The target is a bacterial addiction module toxin of the HicA family, possibly a single domain of it.

Target sequence: MSSVSGRDLARVLEKHGWQLKRIHGSHHIYGKEGSIVRLSVPVHANRPLKRGLMLHLLKQAGLLEKDL

The binder is an antibody Fv, with residues numbered sequentially along each chain.

Starting design: VH: QVQLVQSGAEVKKPGSSVKVSCKASGGTINDDVINWVRQAPGQGLEWMGGIDVGADTTNYAQKFQGRVTITADKSTSTAYMELSSLRSEDTAVYYCARDIDLGYIELDAMDVWGQGTTVTVSS VL: QSVLTQPPSASGTPGQRVTISCSGSSSKFGKLPINWYQQLPGTAPKLLIYDNNKRHSGVPDRFSGSKSGTSASLAISGLQSEDEADYYCAADEFSNDVWVFGGGIKLTVL

The predicted pose of the binder on its target:
């Protein structure tokens, strides 16, 4: 498993029905129909996400690391 | 814990404008979504619009498009709602309310409400 | 055109269980997470329930929410006189980010 950037996570989120709703500085805010959750994904070119944050955002999206 | 404190009551004439403020206390609104909801006497709650303060993007209910302007000032942690071309039916209590903010997660639910601002429009 | 419809009033007696309803159009309602707000006379609304059935912090467990089909419900068990208030269901429509409130239910405790 190579490192995962915010851009990589955003692409996976989009594959699973999450849509970009707005951009807040370097943070891309994703939502999904049927969910009250909005995910704030930090996107800094190809910089890797801290692993704890990546896992947290995946969990909140209803996804697992294997979905990357 | 963040509290939202609104400006005081206003009496306005038809055709004028009103600008209501909503200031954060005990925190900031700079990364929050702030909504504006009004309630005419004896009536229900009506969403007017909102602002993502961090993104500086607004969204308005179609009914108010063109008459309402929502802004924020990050330096004072204050949101504003301005309603123009006032009519008597705009007499209402105007609330600001914040969506739940958990850092990297936001929830579409308004957990902190201002105390309300009464605006009376009369000739 | 309201997406969310509530009867105008309901009543109950102290100690009883009451159910307050909210309904919407069948095509969109199933995908709308429903929130519930309480408004005591002369006060700002207060969040009770979000995401259909999750209690907000500090809300007593005698308040519960549920949703099925085209209907959502707020149940209040052990009804108390201070529960006399207006109750609103609400949702944020995903496609346009527009909040919709139901018309509100005035609950009277007899």
């Amino acid at each position: 498993m190579s490192s995962v950037s915010g851009r990589d996570l955003a692409r996976v989120l989009e594959k699973h029905g999450w849509q970009l709703k707005r951009i807040h500085g370097s943070h891309h805010i994703y939502g999904k129909e049927g969910s009250i959750v909005r995910l704030s994904v930090p996107v800094h070119a190809n910089r890797p996400l801290k692993r704890g944050l990546m896992l947290h955002l995946l969990k909140q999206a209803g996804l697992l690391e294997k979905d990357l | 814990q963040v509290q939202l404190v609104q400006s005081g009551a206003e009496v306005k004439k038809p055709g004028s404008s009103v600008k209501v403020s909503c200031k954060a206390s005990g925190g900031t609104i700079n990364d929050d979504v702030i909504n504006w909801v009004r309630q005419a006497p004896g009536q229900g709650l009506e969403w007017m619009g909102g602002i993502d303060v961090g993104a500086d993007t607004t969204n308005y209910a179609q009914k108010f498009q063109g008459r309402v302007t929502i802004t924020a000032d990050k330096s004072t942690s204050t949101a504003y709602m301005e309603l123009s071309s006032l009519r008597s039916e705009d007499t209402a209590v105007y609330y600001c309310a914040r969506d739940i903010d958990l850092g990297y997660i936001e929830l579409d639910a308004m957990d902190v409400w201002g105390q309300g601002t009464t605006v009376t429009v009369s000739s | 055109q309201s997406v969310l419809t509530q009867p105008p009033s309901a009543s109950g007696t102290p100690g009883q269980r009451v159910t307050i309803s909210c309904s919407g159009s069948s095509s969109k309602f199933g995908k709308l997470p429903i929130n519930w707000y309480q408004q005591l006379p002369g006060t700002a609304p207060k969040l009770l329930i979000y995401d259909n059935n999750k209690r907000h912090s500090g809300v007593p467990d005698r308040f519960s929410g549920s949703k099925s089909g085209t209907s959502a419900s707020l149940a209040i068990s052990g009804l108390q006189s201070e529960d006399e208030a207006d109750y609103y269901c609400a949702a944020d429509e995903f496609s346009n980010d527009v909040w919709v409130f139901g018309g509100g239910i005035k609950l009277t405790v007899l």

The target's site spans strands (including Lys21 to His24, His27 and Val37 to Ser40), a loop (Lys32 to Ile36) and helical residues Leu53, His56, Leu57 and Gln60. All structures and binding effects here are computed, not measured.

## Light Asp97 to Glu

True or false: swapping light Asp97 to Glu, in CDR-L3, leaves binding about equal to the starting design's?

Prediction: False; the mutant binds far worse. Asp forms salt bridges with target Lys21 and Arg38. Glu keeps the charge but is longer, which may spoil the fit, though the mutant cannot be placed reliably on the target.

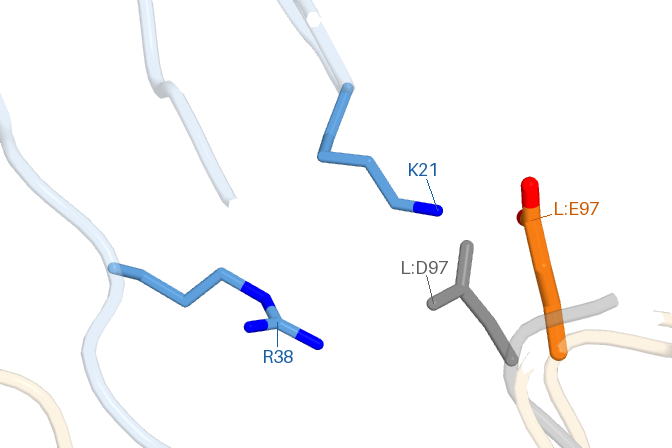
Light Asp97 to Glu, overlaid on the earlier pose, with the old side chain gray, the new orange, and target Lys21 and Arg38 blue. Each close-up shows one of several predicted models, with close polar atoms joined by dashes; the description keeps to bonds found in a majority of the models.

## Light Asp51 to Leu

Does swapping light Asp51 to Leu, in CDR-L2, push affinity up or down?

Prediction: Far down. Asp rests against target Ile36, a seemingly suitable partner for hydrophobic Leu. The mutant's binding arrangement is uncertain, however, so contacts cannot explain the loss.

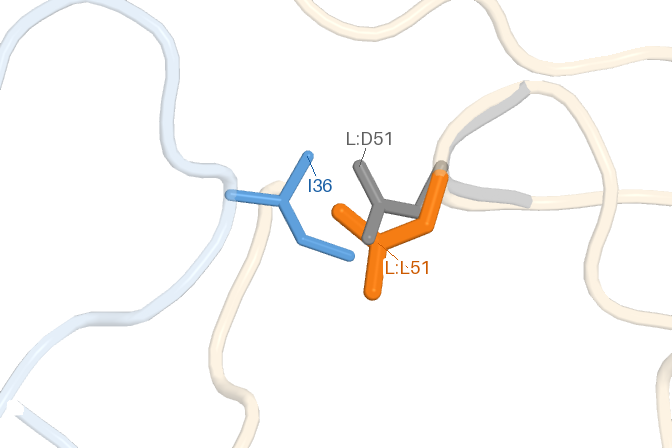
Light Asp51 to Leu, overlaid on the earlier pose, with target Ile36.

## Heavy Glu106 to Arg

Is heavy Glu106 to Arg, in CDR-H3, a gain or a loss for binding?

Prediction: A gain, and this mutant becomes the running best. The backbone hydrogen bond to target Arg38 survives, but a salt bridge to target Arg22 gives way to neighbouring positive charges. Elsewhere, heavy Ile105 gains contact with target His56, and light Asp97 loses its bridge to target Arg38. These mixed changes do not readily explain the improvement.

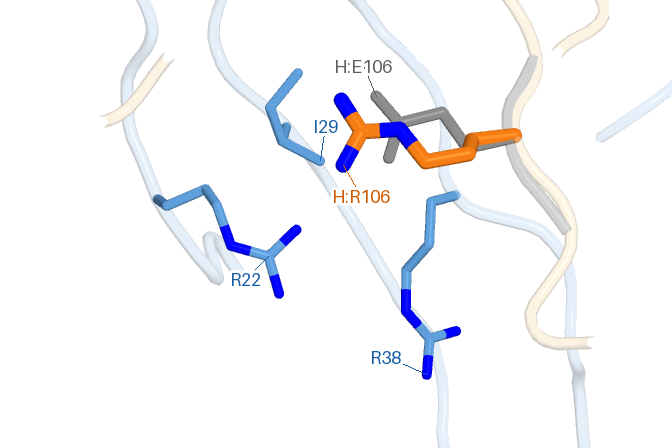
Heavy Glu106 to Arg, with target Arg22, Ile29 and Arg38.

## Heavy Gly54 to Met

True or false: the heavy Gly54 to Met mutant, in CDR-H2, binds about as well as the running best?

Prediction: False; it binds worse. The backbone still hydrogen-bonds to target His24. Met reaches target His27 while heavy Tyr104 loses contact with it, suggesting competition for space.

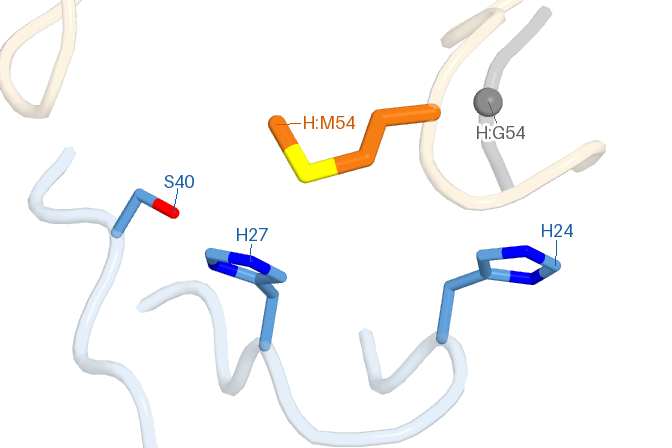
Heavy Gly54 to Met, with target His24, His27 and Ser40.

## Light Asp97 to Thr

Does light Asp97 to Thr move affinity up or down?

Prediction: Sharply down. In the running best, Asp pairs with target Lys21. Thr only grazes that lysine, and its neutral hydroxyl probably cannot replace a negative charge.

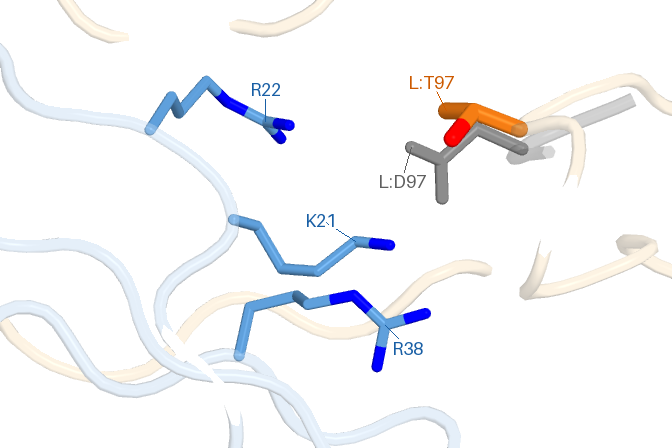
Light Asp97 to Thr, with target Lys21, Arg22 and Arg38.

## Light Asp97 to Trp

Would you call light Asp97 to Trp a gain or a loss?

Prediction: A large loss. The salt bridge to target Lys21 disappears, and Trp merely brushes target Arg22. Its bulk may also disturb light Phe94, which loses its contact with target Gln19 and its backbone hydrogen bond to target Lys21.

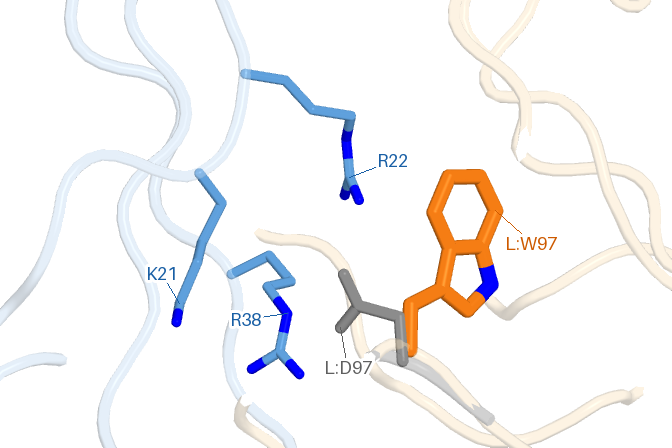
Light Asp97 to Trp, with target Lys21, Arg22 and Arg38.

## Heavy Leu107 to His

True or false: heavy Leu107 to His, in CDR-H3, leaves binding about the same?

Prediction: False; binding is far weaker. Both side chains lie against target Ile36 and Val37, but polar His probably suits this hydrophobic patch less well. Neighbouring heavy Asp108 also loses its packing against target Ile36.

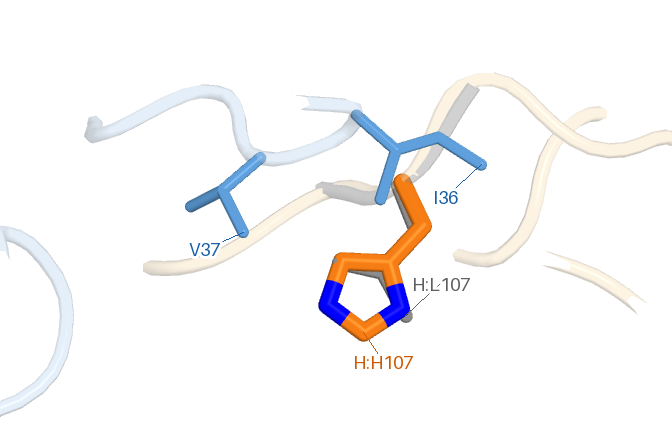
Heavy Leu107 to His, with target Ile36 and Val37.

## Light Pro33 to Lys

Which way does light Pro33 to Lys, in CDR-L1, push affinity?

Prediction: Down. Pro sits against target Gly34, Ser35 and Ile36, whereas Lys keeps only Gly34 and Ile36. A compact, rigid ring may fit this loop better than a flexible chain.

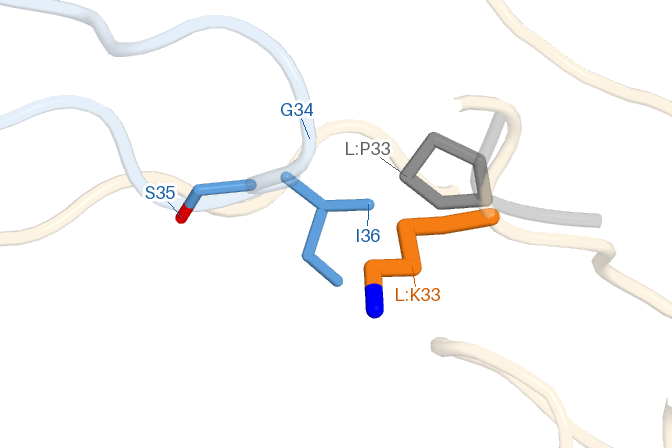
Light Pro33 to Lys, with target Gly34, Ser35 and Ile36.

## Heavy Gly103 to Ala

Does binding gain or lose from heavy Gly103 to Ala, in CDR-H3?

Prediction: It loses. Gly has no lasting target contact, and Ala only skims target His56. Next door, heavy Tyr104 loses its packing against target Ser40, so the added methyl may alter the loop's shape.

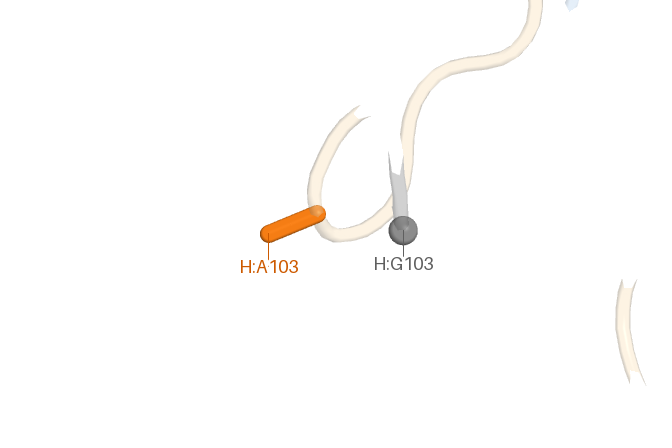
Heavy Gly103 to Ala, with no target residue near enough to draw.

## Heavy Tyr104 to Arg

True or false: the heavy Tyr104 to Arg mutant, in CDR-H3, roughly matches the running best?

Prediction: False; it binds worse. Tyr nestles against target His27, Ser40, Pro42 and Leu53. Arg keeps the backbone bond to Ser40 and hydrogen-bonds to His27, but packs only against Leu53. Heavy Ile105 also loses target His56. The aromatic ring probably covers this surface better.

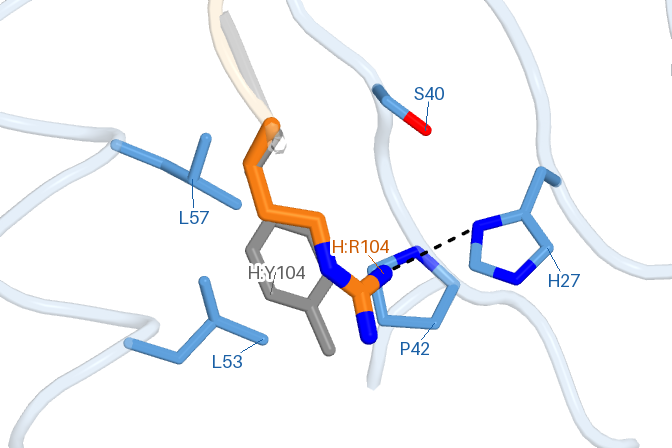
Heavy Tyr104 to Arg, with target His27, Ser40, Pro42 and Leu53.

## Heavy Ile105 to Ser

Does heavy Ile105 to Ser, in CDR-H3, raise or lower affinity?

Prediction: It lowers it. Ile leans on target His56 and Gln60. Ser hydrogen-bonds to His56 and touches target Leu39 and Gln60, but this apparently does not make up for losing a branched hydrophobic side chain.

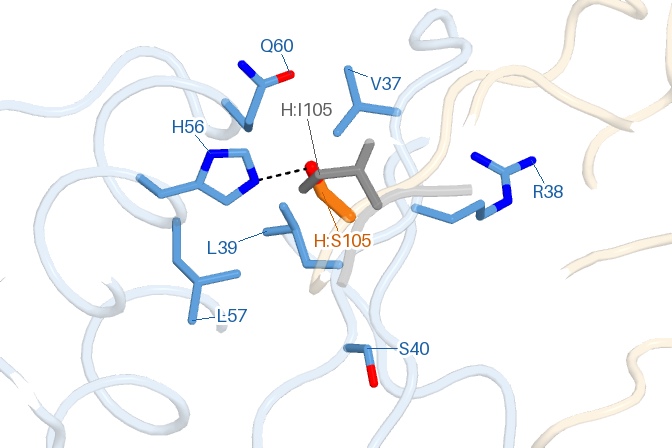
Heavy Ile105 to Ser, with target residues including Leu39, His56 and Gln60.

## Heavy Gly54 to Phe

Is heavy Gly54 to Phe a gain or a loss?

Prediction: A loss. Phe keeps the backbone hydrogen bond to target His24 and adds packing against target His24 and His27. These contacts do not explain the result, but Met and Phe together suggest that bulk is unwelcome here.

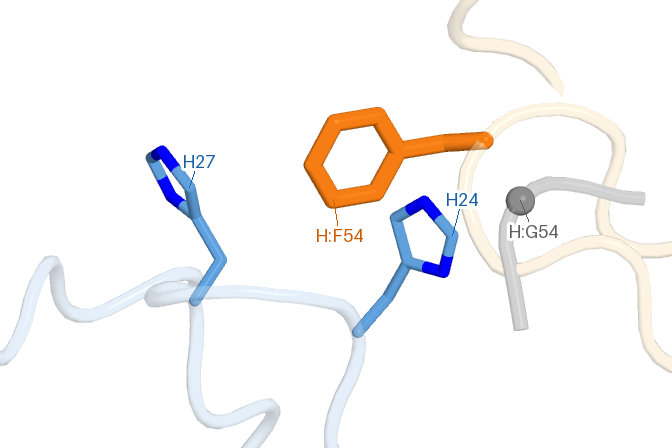
Heavy Gly54 to Phe, with target His24 and His27.

## Heavy Ile105 to Tyr

True or false: heavy Ile105 to Tyr makes little difference to binding?

Prediction: False; the mutant binds far worse. Tyr retains target His56 and Gln60 and adds Val37 and Leu39, but heavy Tyr104 loses its packing against target His27, Ser40 and Pro42. The larger side chain seems to gain contact at its neighbour's expense.

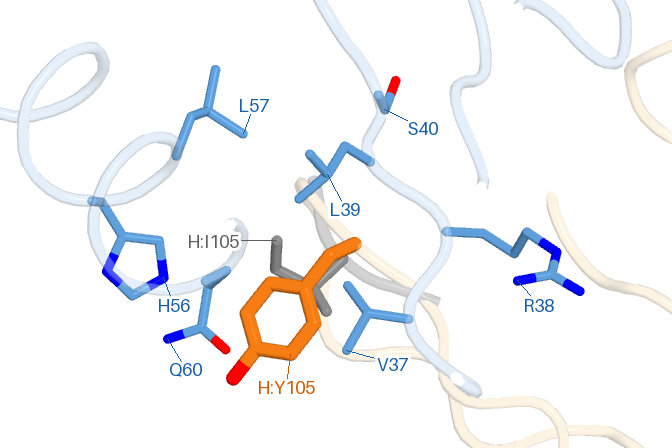
Heavy Ile105 to Tyr, with target residues including Val37, Leu39, His56 and Gln60.

## Light Asp97 to Ala

Does light Asp97 to Ala send affinity up or down?

Prediction: Far down. Ala gives up the salt bridge to target Lys21 and holds no stable target contact. Taken with Glu, Thr and Trp, this suggests that the position needs both Asp's charge and its short reach.

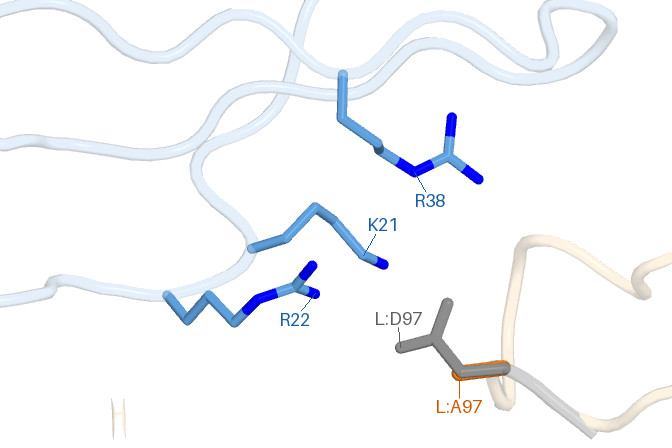
Light Asp97 to Ala, with target Lys21, Arg22 and Arg38.

## Heavy Asp108 to Val

Would you expect a gain or a loss from heavy Asp108 to Val, in CDR-H3?

Prediction: A gain, and the swap is kept. Val preserves the backbone hydrogen bond and packing with target Ile36, and replaces the salt bridge to target Arg38 with packing. A nonpolar side chain may suit Ile36 and the hydrocarbon stem of Arg38, whose charge is met by light Asp92 and, once again, light Asp97.

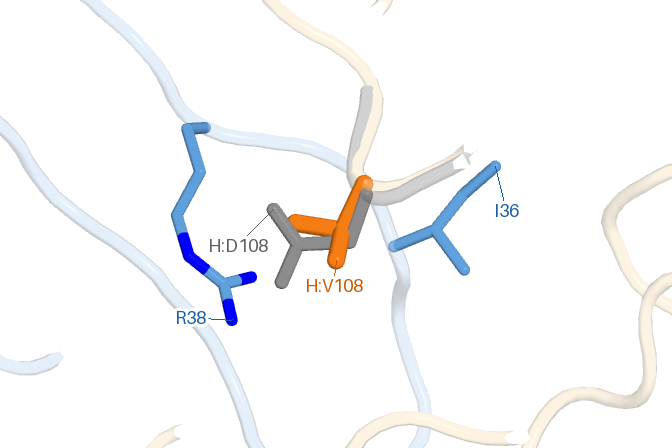
Heavy Asp108 to Val, with target Ile36 and Arg38.

## What this target wants

The overall best combines heavy Glu106 to Arg with heavy Asp108 to Val, and is predicted to bind far better than the starting design.

Final design: VH: QVQLVQSGAEVKKPGSSVKVSCKASGGTINDDVINWVRQAPGQGLEWMGGIDVGADTTNYAQKFQGRVTITADKSTSTAYMELSSLRSEDTAVYYCARDIDLGYIRLVAMDVWGQGTTVTVSS VL: QSVLTQPPSASGTPGQRVTISCSGSSSKFGKLPINWYQQLPGTAPKLLIYDNNKRHSGVPDRFSGSKSGTSASLAISGLQSEDEADYYCAADEFSNDVWVFGGGIKLTVL

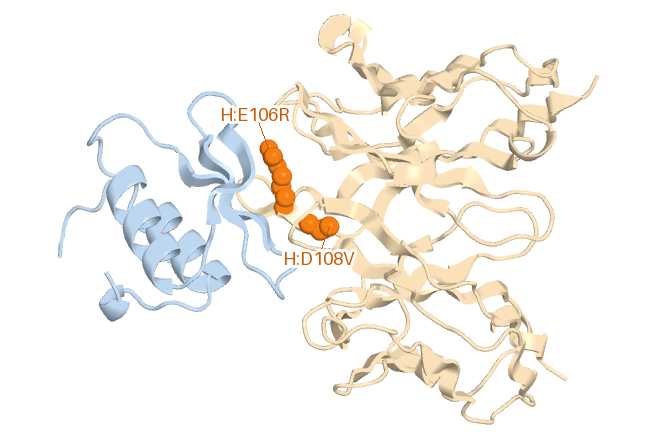
The final complex, with the target pale blue, the binder pale orange and the changed side chains as orange spheres.

In the modelled interface, heavy residues 104, 106 and 108 form backbone hydrogen bonds with target Ser40, Arg38 and Ile36, respectively. Along this heavy loop, the predictions favor aromatic Tyr104, medium-sized hydrophobic Ile105, and nonpolar Leu107 and Val108. They also prefer Arg to Glu at heavy 106, for unclear reasons.

On the light chain, they favor short, acidic Asp97 facing target Lys21 and Arg38, with compact Pro33 and Asp51 beside target Ile36. Light Asp92, light Phe94 and heavy Asp52 also form part of the interface, though no swap tests them.

The predictions argue against replacing light Asp97, even with Glu, enlarging heavy Gly54 or Gly103, and putting polar side chains at heavy 105 or 107. Added contact alone is a poor guide, especially when it costs heavy Tyr104 its packing.